Nanobody mutations against an Alcanivoracaceae DUF427 protein

The target was a DUF427 domain-containing protein from Alcanivoracaceae, and the sequence used may be just one domain of it.

Target sequence: MKAIWQGHVLAASNHVIFMGGQHFFPPESVRRNFLVPSERRTRDDWRGEICYFHLQSEDRQITDAAWYYPAPVDDVAAISGYIAFGEGVVIGH

Starting nanobody (VHH): QVQLQESGGGLVQAGGSLRLSCAASGSLSNVDSMGWYRQAPGKQREFVAISILGLDNYAGSVKGRFTISRDNAKNTVYLQMNSLEPEDTAVYYCNVLKSRQHYWGQGTQVTVSA

Predicted complex (target, then binder):
Amino acid sequence: MKAIWQGHVLAASNHVIFMGGQHFFPPESVRRNFLVPSERRTRDDWRGEICYFHLQSEDRQITDAAWYYPAPVDDVAAISGYIAFGEGVVIGH
Amino acid sequence: QVQLQESGGGLVQAGGSLRLSCAASGSLSNVDSMGWYRQAPGKQREFVAISILGLDNYAGSVKGRFTISRDNAKNTVYLQMNSLEPEDTAVYYCNVLKSRQHYWGQGTQVTVSA
């Protein structure tokens, strides 16, 4: 399974977790050169705190378009540290 | 498998500093993330600091006061805690993500008195 943005493969893995309508990629599968730390922090009642990255290429940035849960609450701990991507990103094979 | 052991906790007055250490039983050079979490009495465990994809992130309540770091030669993760406040009182846990598996330490108590 791949996450693709502007023809770039952001992540590719056979160990993606699908949860809550989102595809969570293990961090080892993600290409860090497209990620810029964001200062945005939000909270999801289901999964807890959310940390964000911007997606950045040479000529484009999408604000807060990738995220992860550093401390998912309760029985969703499996996605801790896994990266999800926003609507500007196509998920496919 | 990775075993983690925290140390460096203790009693300190508000405004003081502590440095927590997390010794790993294996190499940290191949881990996917490493982080510090804390749990105060009667509360859920919360995120404090995480290094993921080589990028450091902090909970808003500790940003500017706490610093995560590591020494790969010693297989140790650190949390430098400055300007401690009574609200920082908690058991602090180290976590490492390696090969899609989370590993936790046993915790070290930090107590900050007014």

The site on the target combined helical residues such as Pro27, Glu28 and Arg32, strand residues such as Leu35, Phe53 and Tyr68, and loop residues including His15, Pro70 and Ser80 to Tyr82. Numbering is sequential along each chain and follows no antibody scheme.

All structures and outcomes here were computed, with none measured in an assay. Each candidate was made from the current lead, initially the starting nanobody, and compared with it.

Candidate 1. R100L/H102N changed CDR3, where Arg100 lay against target His15 and Pro26 and formed a salt bridge with Glu28, and His102 hydrogen-bonded to the target's Ser80 backbone. The pair was predicted to diminish binding sharply. No reliable complex emerged. Removing both polar links may have loosened the loop, but their separate effects were unknown.

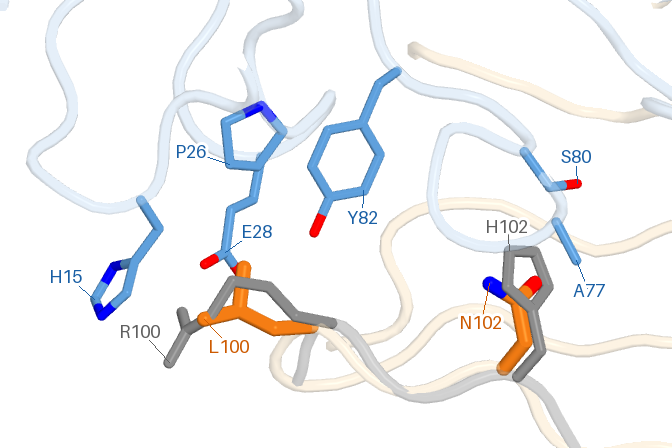
R100L/H102N near target His15, Glu28 and Ser80, with old side chains in gray, new ones in orange and target residues in blue. The close-ups each come from a single predicted structure, whose polar contacts are dashed; a bond that most other predictions lack is treated as absent in the text.

Candidate 2. D32R/I50Y replaced CDR1 Asp32, which touched target Pro27 and sat near the like charge of Glu28, and CDR2 Ile50, which rested against target Tyr68. A weaker binder was expected. Its placement was uncertain, so there was no telling whether the arginine paired with Glu28 or the larger tyrosine found room.

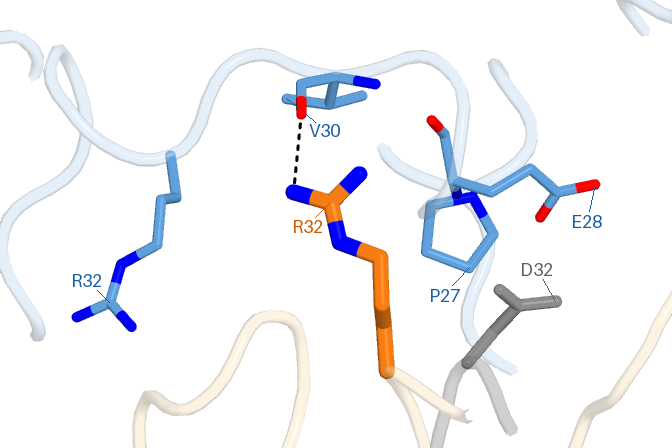
D32R beside target Pro27, Glu28, Val30 and Arg32.

Candidate 3. D32Y/R100Q altered the two charged binder residues near target Glu28: Asp32, with its like charge, and Arg100, with its salt bridge. This was predicted to boost binding greatly, and the candidate became the current lead. Tyr32 lay against target Pro27 and Glu28, while Gln100 touched His15 and hydrogen-bonded to Glu28. Relief of charge repulsion, with a polar link retained, was a plausible reason, though neither mutation was tried alone.

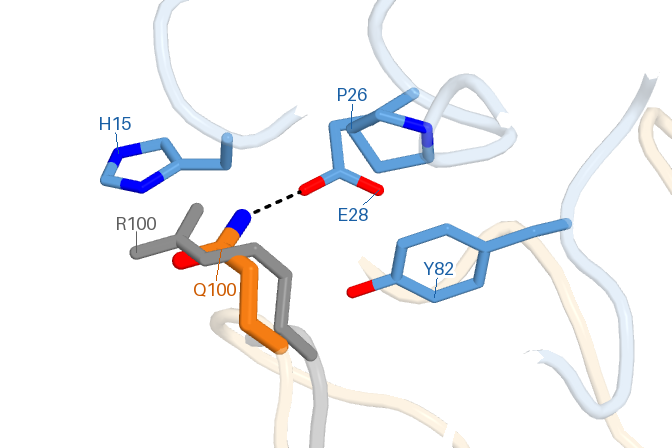
R100Q among target His15, Pro26, Glu28 and Tyr82.

Candidate 4. Y32K/I52F exchanged CDR1 Tyr32, which met target Pro27 and Glu28, and CDR2 Ile52, which met target Tyr68 and Gly81. The result was expected to be a much weaker binder, and it could not be placed reliably. As in candidate 2, a positive charge at binder position 32 came with a bulkier CDR2 residue, and either could have been responsible.

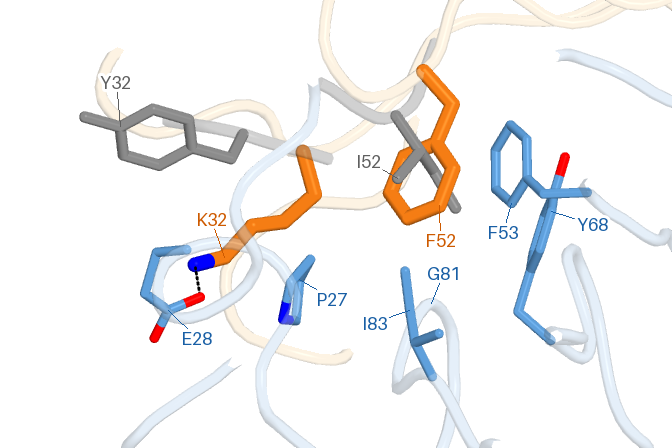
Y32K/I52F with target Pro27, Glu28, Tyr68 and Gly81.

Candidate 5. S33L enlarged a CDR1 serine that only grazed target Pro27 and Gly81. The mutation was predicted to boost binding and joined the current lead. Leu33 made full contact with both residues, although binder Tyr32 slipped off Pro27 and Ile52 off Gly81. A proline ring and a glycine offer surfaces that a nonpolar side chain can cover, so leucine probably filled space that serine had left open.

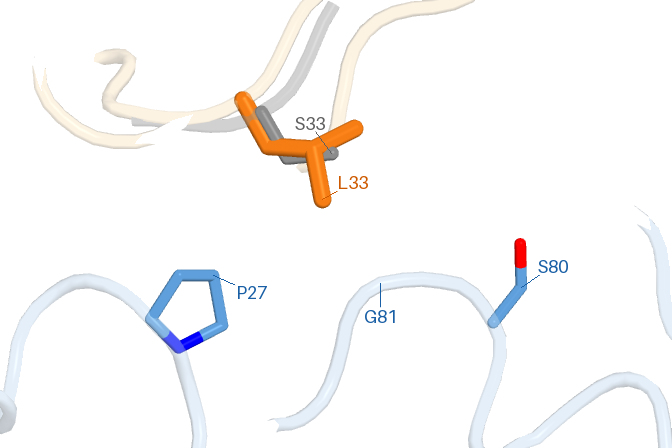
S33L next to target Pro27, Ser80 and Gly81.

Candidate 6. Y32H/L33A changed neighbors in CDR1: Tyr32, now against target Glu28, and Leu33, against Pro27 and Gly81. Predicted binding diminished. His32 reached both Pro27 and Glu28, but Ala33 merely brushed Pro27. The loss was consistent with reopening the space leucine had filled, though the histidine may have contributed.

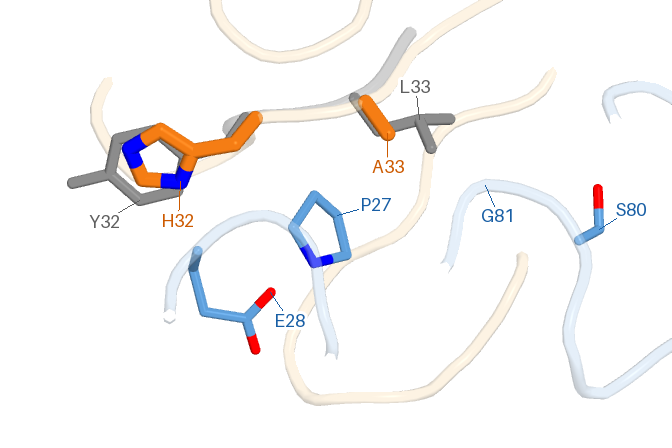
Y32H/L33A facing target Pro27, Glu28, Ser80 and Gly81.

Candidate 7. Y32N/L33P again replaced the tyrosine beside target Glu28 and the leucine over Pro27 and Gly81. The candidate was expected to be a far weaker binder. Asn32 hydrogen-bonded to Glu28 and Pro33 touched Pro27, but binder Leu53 lost its backbone hydrogen bond to target Arg32. Proline's shorter reach and restricted backbone may have disturbed the seating of CDR1 and the adjacent CDR2.

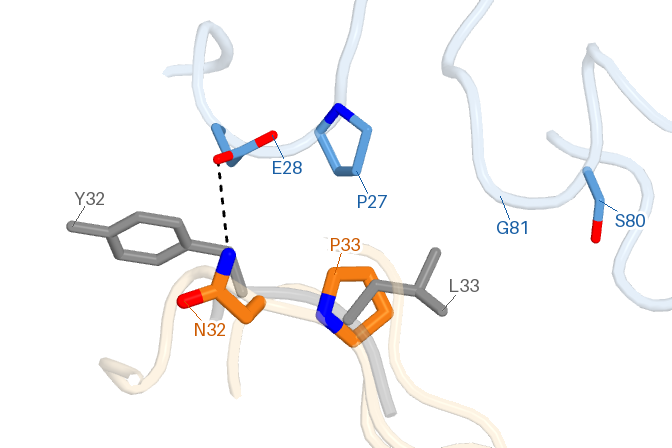
Y32N/L33P alongside target Pro27, Glu28, Ser80 and Gly81.

Candidate 8. L97D/H102N changed CDR3 Leu97, which touched target Pro27 and Tyr82, and His102, which bonded to the Ser80 backbone. Predicted binding was essentially unchanged, and the current lead was kept. Asp97 sat near the like charge of target Glu28, and Asn102 had no lasting contact. New contacts from binder Tyr32 and Ile52 to Pro27, and from Leu33 to Tyr82, may have compensated. Tolerance of H102N here cast suspicion on R100L in candidate 1, although the backgrounds differed.

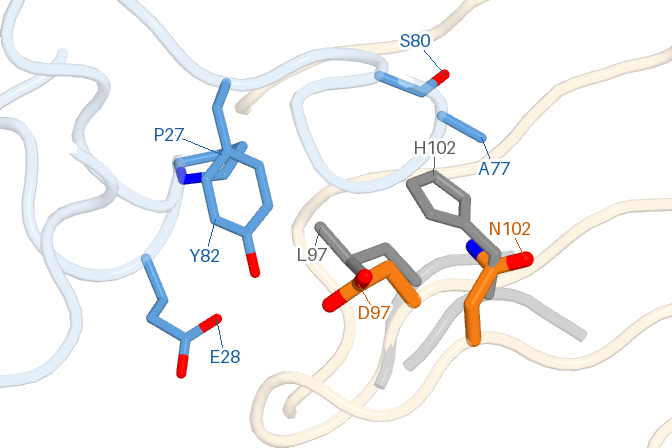
L97D/H102N near target Pro27, Glu28, Ser80 and Tyr82.

Candidate 9. I52S/L97W shrank CDR2 Ile52, in contact with target Tyr68, and enlarged CDR3 Leu97, in contact with Pro27 and Tyr82. Together they were predicted to diminish binding severely. With no dependable structure, lost nonpolar cover on Tyr68 and crowding by the tryptophan both remained conjectures.

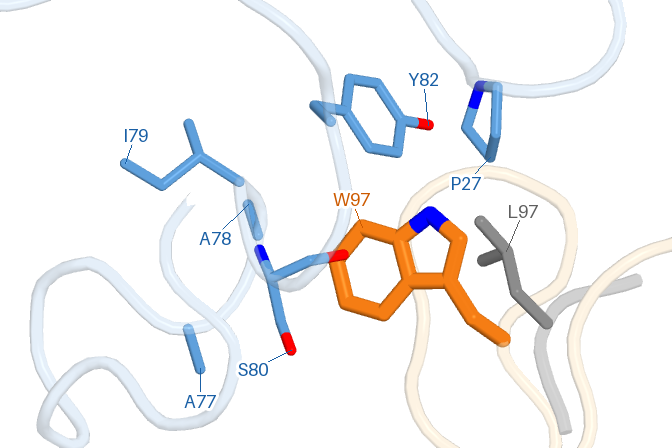
L97W, with the variant laid onto the earlier design's pose, near target Pro27, Ser80 and Tyr82.

Candidate 10. I50T/L97Q put polar side chains in place of CDR2 Ile50, against target Tyr68 and Pro70, and CDR3 Leu97, against Pro27 and Tyr82. A much weaker binder was expected. Thr50 hydrogen-bonded to Tyr68, while Gln97 only skimmed its target neighbors. Because aspartate had been tolerated at binder position 97, the loss of isoleucine's nonpolar contact seemed the likelier cause, though it was not isolated.

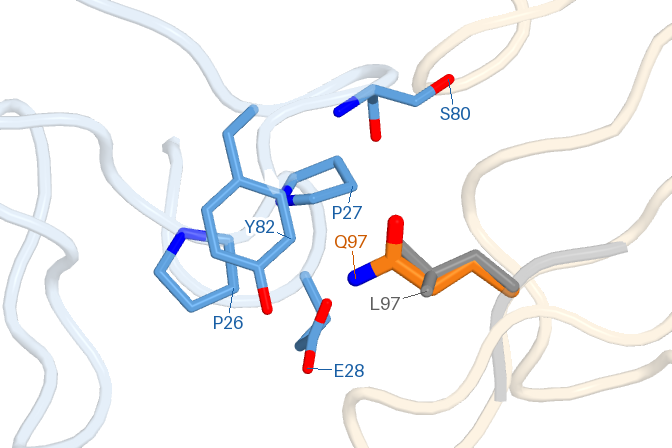
L97Q amid target Pro27, Glu28, Ser80 and Tyr82.

Candidate 11. Q100H replaced the CDR3 glutamine that touched target His15 and hydrogen-bonded to Glu28. It made no appreciable difference to predicted binding, so glutamine stayed. His100 preserved both interactions and also reached target Pro26. The two side chains can each donate a hydrogen bond, and apparently did much the same job.

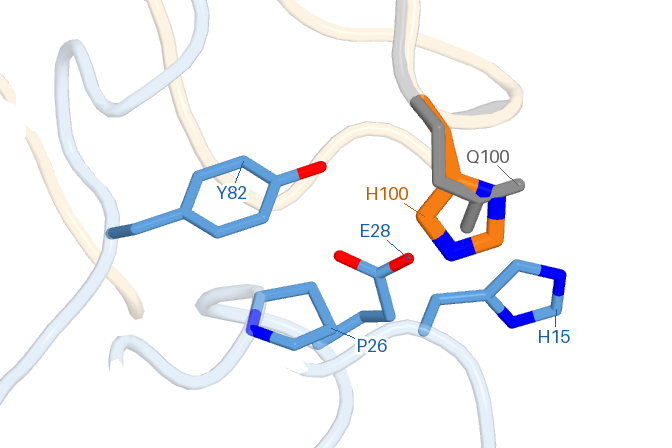
Q100H with target His15, Pro26, Glu28 and Tyr82.

Candidate 12. L55T/Q100G shortened CDR2 Leu55, which spanned target Arg32, Leu35, Pro37 and Phe53, and removed the Gln100 side chain from His15 and Glu28. This candidate was expected to be a weaker binder. Thr55 reached only Pro37, and Gly100 made backbone hydrogen bonds to Glu28 and Tyr82. Binder Leu53 lost its bond to target Arg32, and framework Lys63 its salt bridge with target Glu39. Reduced side-chain coverage at either position could have explained the decline.

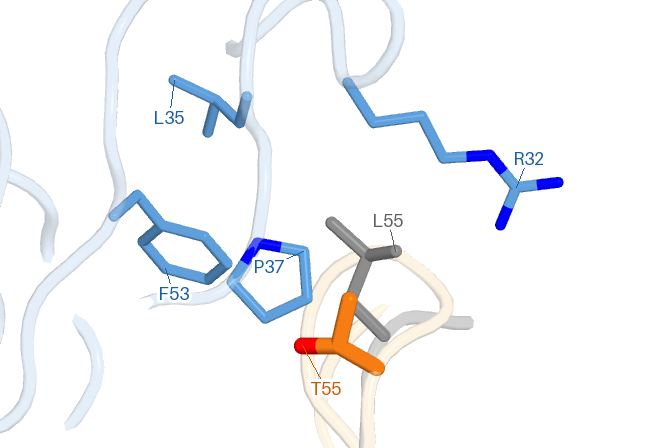
L55T by target Arg32, Leu35, Pro37 and Phe53.

Candidate 13. Y32L/Q100D changed CDR1 Tyr32, which leaned on target Glu28, and CDR3 Gln100, which hydrogen-bonded to it. The combination was predicted to diminish binding greatly. Leu32 kept its contact and Asp100 still touched target His15, but a like charge now stood near Glu28 in place of the hydrogen bond. Repulsion was a likely contributor, although loss of the tyrosine could also have mattered.

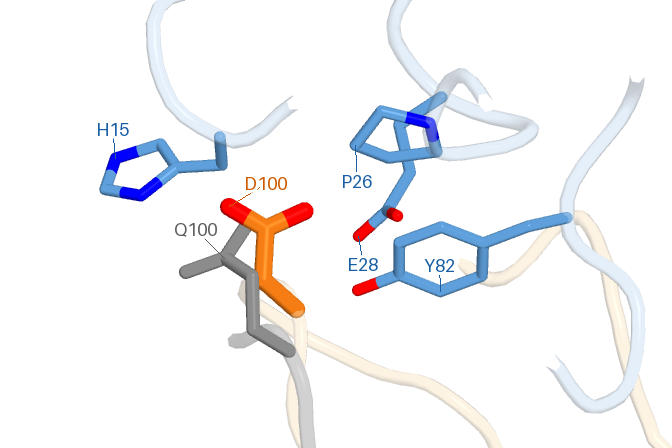
Q100D close to target His15, Pro26, Glu28 and Tyr82.

Candidate 14. L53F/L97R replaced CDR2 Leu53, which touched target Val30 and Arg32 and bonded to the latter through its backbone, and CDR3 Leu97, beside Pro27 and Tyr82. The expectation was a far weaker binder. Yet binder Phe53 kept the bond and spread to target Pro27, Leu35, Phe53 and Ile83, while Arg97 formed a salt bridge with Glu28. Binder Leu33, Leu55 and Gln100 each lost an interaction, hinting at displacement, but the contacts did not explain so large a drop.

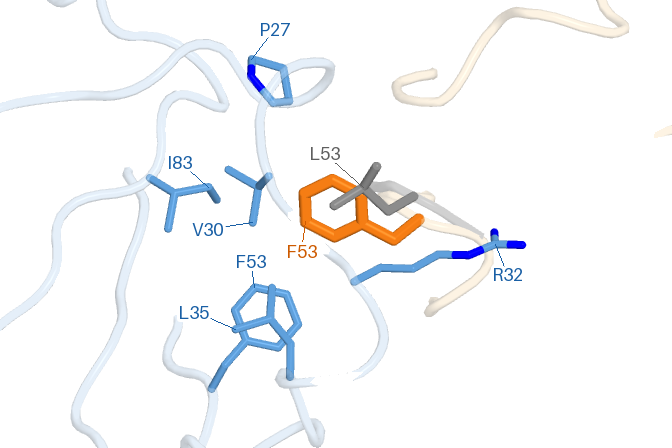
L53F among target Pro27, Val30, Arg32, Leu35, Phe53 and Ile83.

Candidate 15. L53Y changed only the CDR2 leucine beside target Val30 and Arg32. It was predicted to diminish binding steeply. Tyr53 hydrogen-bonded to the target's Pro27 backbone and touched Leu35 and Phe53, but the backbone bond to Arg32 disappeared. Binder Leu55 also came away from target Arg32 and Leu35. As with phenylalanine, the ring seemed to gain contacts at its neighbor's expense, suggesting that leucine fitted this space better.

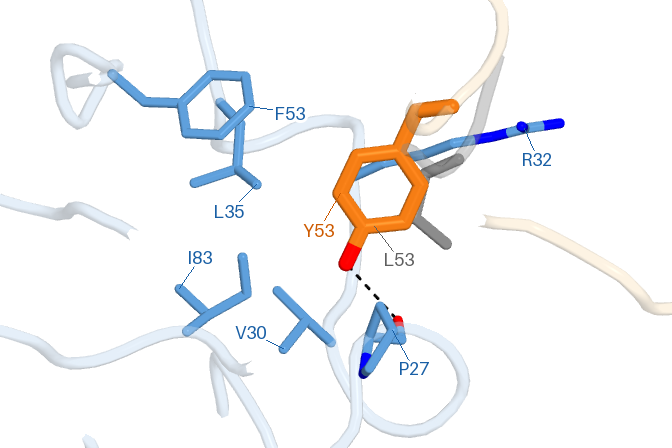
L53Y surrounded by target Pro27, Val30, Arg32, Leu35 and Phe53.

Candidate 16. L53P substituted the same leucine, with its Val30 contact and backbone bond to target Arg32. This was expected to be a much weaker binder, and no trustworthy arrangement was found. Proline lacks leucine's reach and constrains the backbone, so it may have spoiled both the side-chain fit and the shape of CDR2.

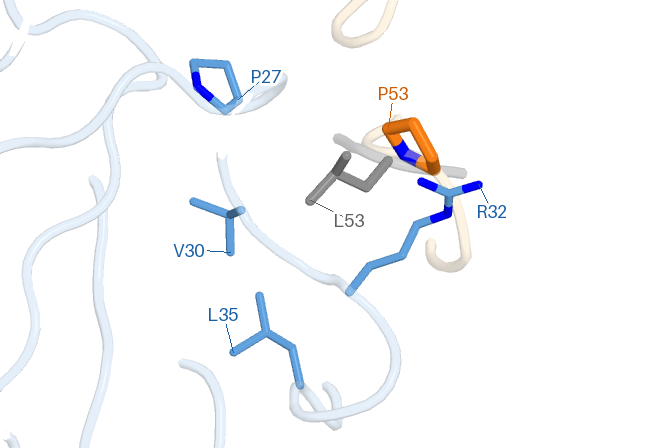
L53P near target Pro27, Val30, Arg32 and Leu35.

Candidate 17. Y58S/Q100F changed CDR2 Tyr58, whose backbone bonded to target Arg41, and CDR3 Gln100, which met His15 and Glu28. The pair was predicted to boost binding and became the current lead. Ser58 kept the backbone bond, and Phe100 lay across target His15, Pro26 and Glu28. Binder Gly54 gained a backbone hydrogen bond to target Arg32. The broad ring may have been worth more than glutamine's hydrogen bond, although Y58S could have shared the credit.

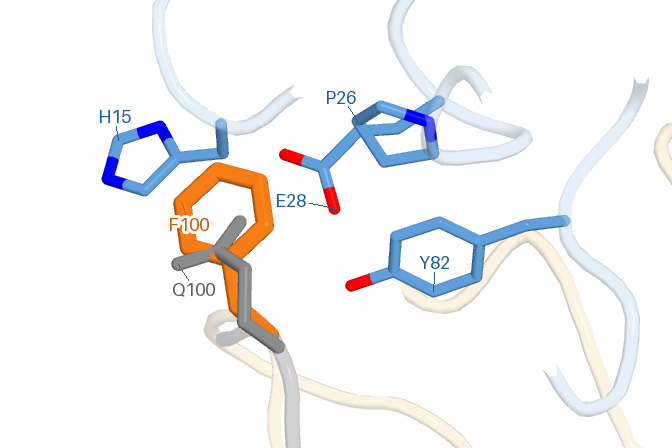
Q100F against target His15, Pro26, Glu28 and Tyr82.

Candidate 18. F100G removed the CDR3 ring from target His15, Pro26 and Glu28. A weaker binder was expected, and phenylalanine was retained. Gly100 made only glancing contact with target Tyr82, and the Gly54 bond to target Arg32 was lost. This single mutation supported a contribution from the ring, though glycine's flexibility may also have counted.

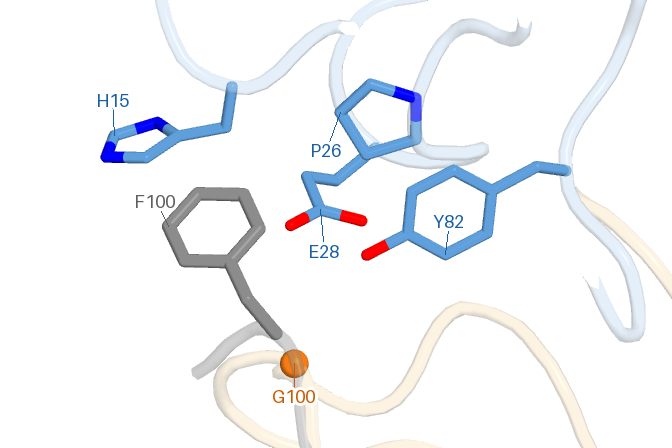
F100G with target His15, Pro26, Glu28 and Tyr82.

The best design overall was candidate 17, carrying D32Y/S33L/Y58S/R100F relative to the start. It was expected to be a much stronger binder than the starting nanobody, and its interface was modelled with confidence.

Final sequence: QVQLQESGGGLVQAGGSLRLSCAASGSLSNVYLMGWYRQAPGKQREFVAISILGLDNSAGSVKGRFTISRDNAKNTVYLQMNSLEPEDTAVYYCNVLKSFQHYWGQGTQVTVSA

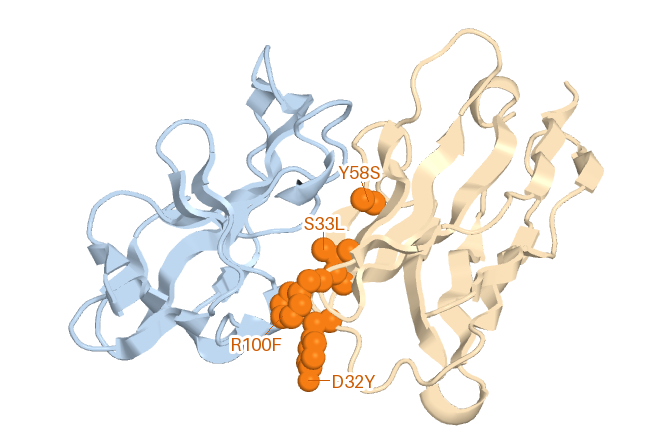
The whole final complex, with the target in pale blue, the binder in pale orange and side chains that differ from the start as orange spheres.

The predictions favored covering the target surface around Pro27 and Glu28 with sizeable uncharged side chains. The clearest evidence was for leucine at binder position 33, over Pro27 and Gly81, and for phenylalanine over glycine at position 100, against His15, Pro26 and Glu28. Glutamine and histidine were also serviceable at 100, whereas leucine appeared only in a poorly faring pair. Tyrosine was the favored residue at binder position 32, though it was never tested alone.

In CDR2, the predictions favored keeping Leu53 beside target Val30 and Arg32. Paired mutations gave more tentative support to Ile50 and Ile52 against target Tyr68, and to Leu55 across Leu35, Pro37 and Phe53. Binder Tyr37 and Phe47 near target Pro70, and Asn57 bonded to target Arg41 and Tyr68, also carried the modelled interface but were never varied. Binder Leu97 and His102 appeared less essential.

The predictions argued against aromatic residues or proline at binder position 53, and against shrinking position 33. Acidic residues at 32 or 100 looked unfavorable beside target Glu28, yet no candidate that added a positive charge nearby improved. Extra contacts counted for little when neighboring residues lost theirs.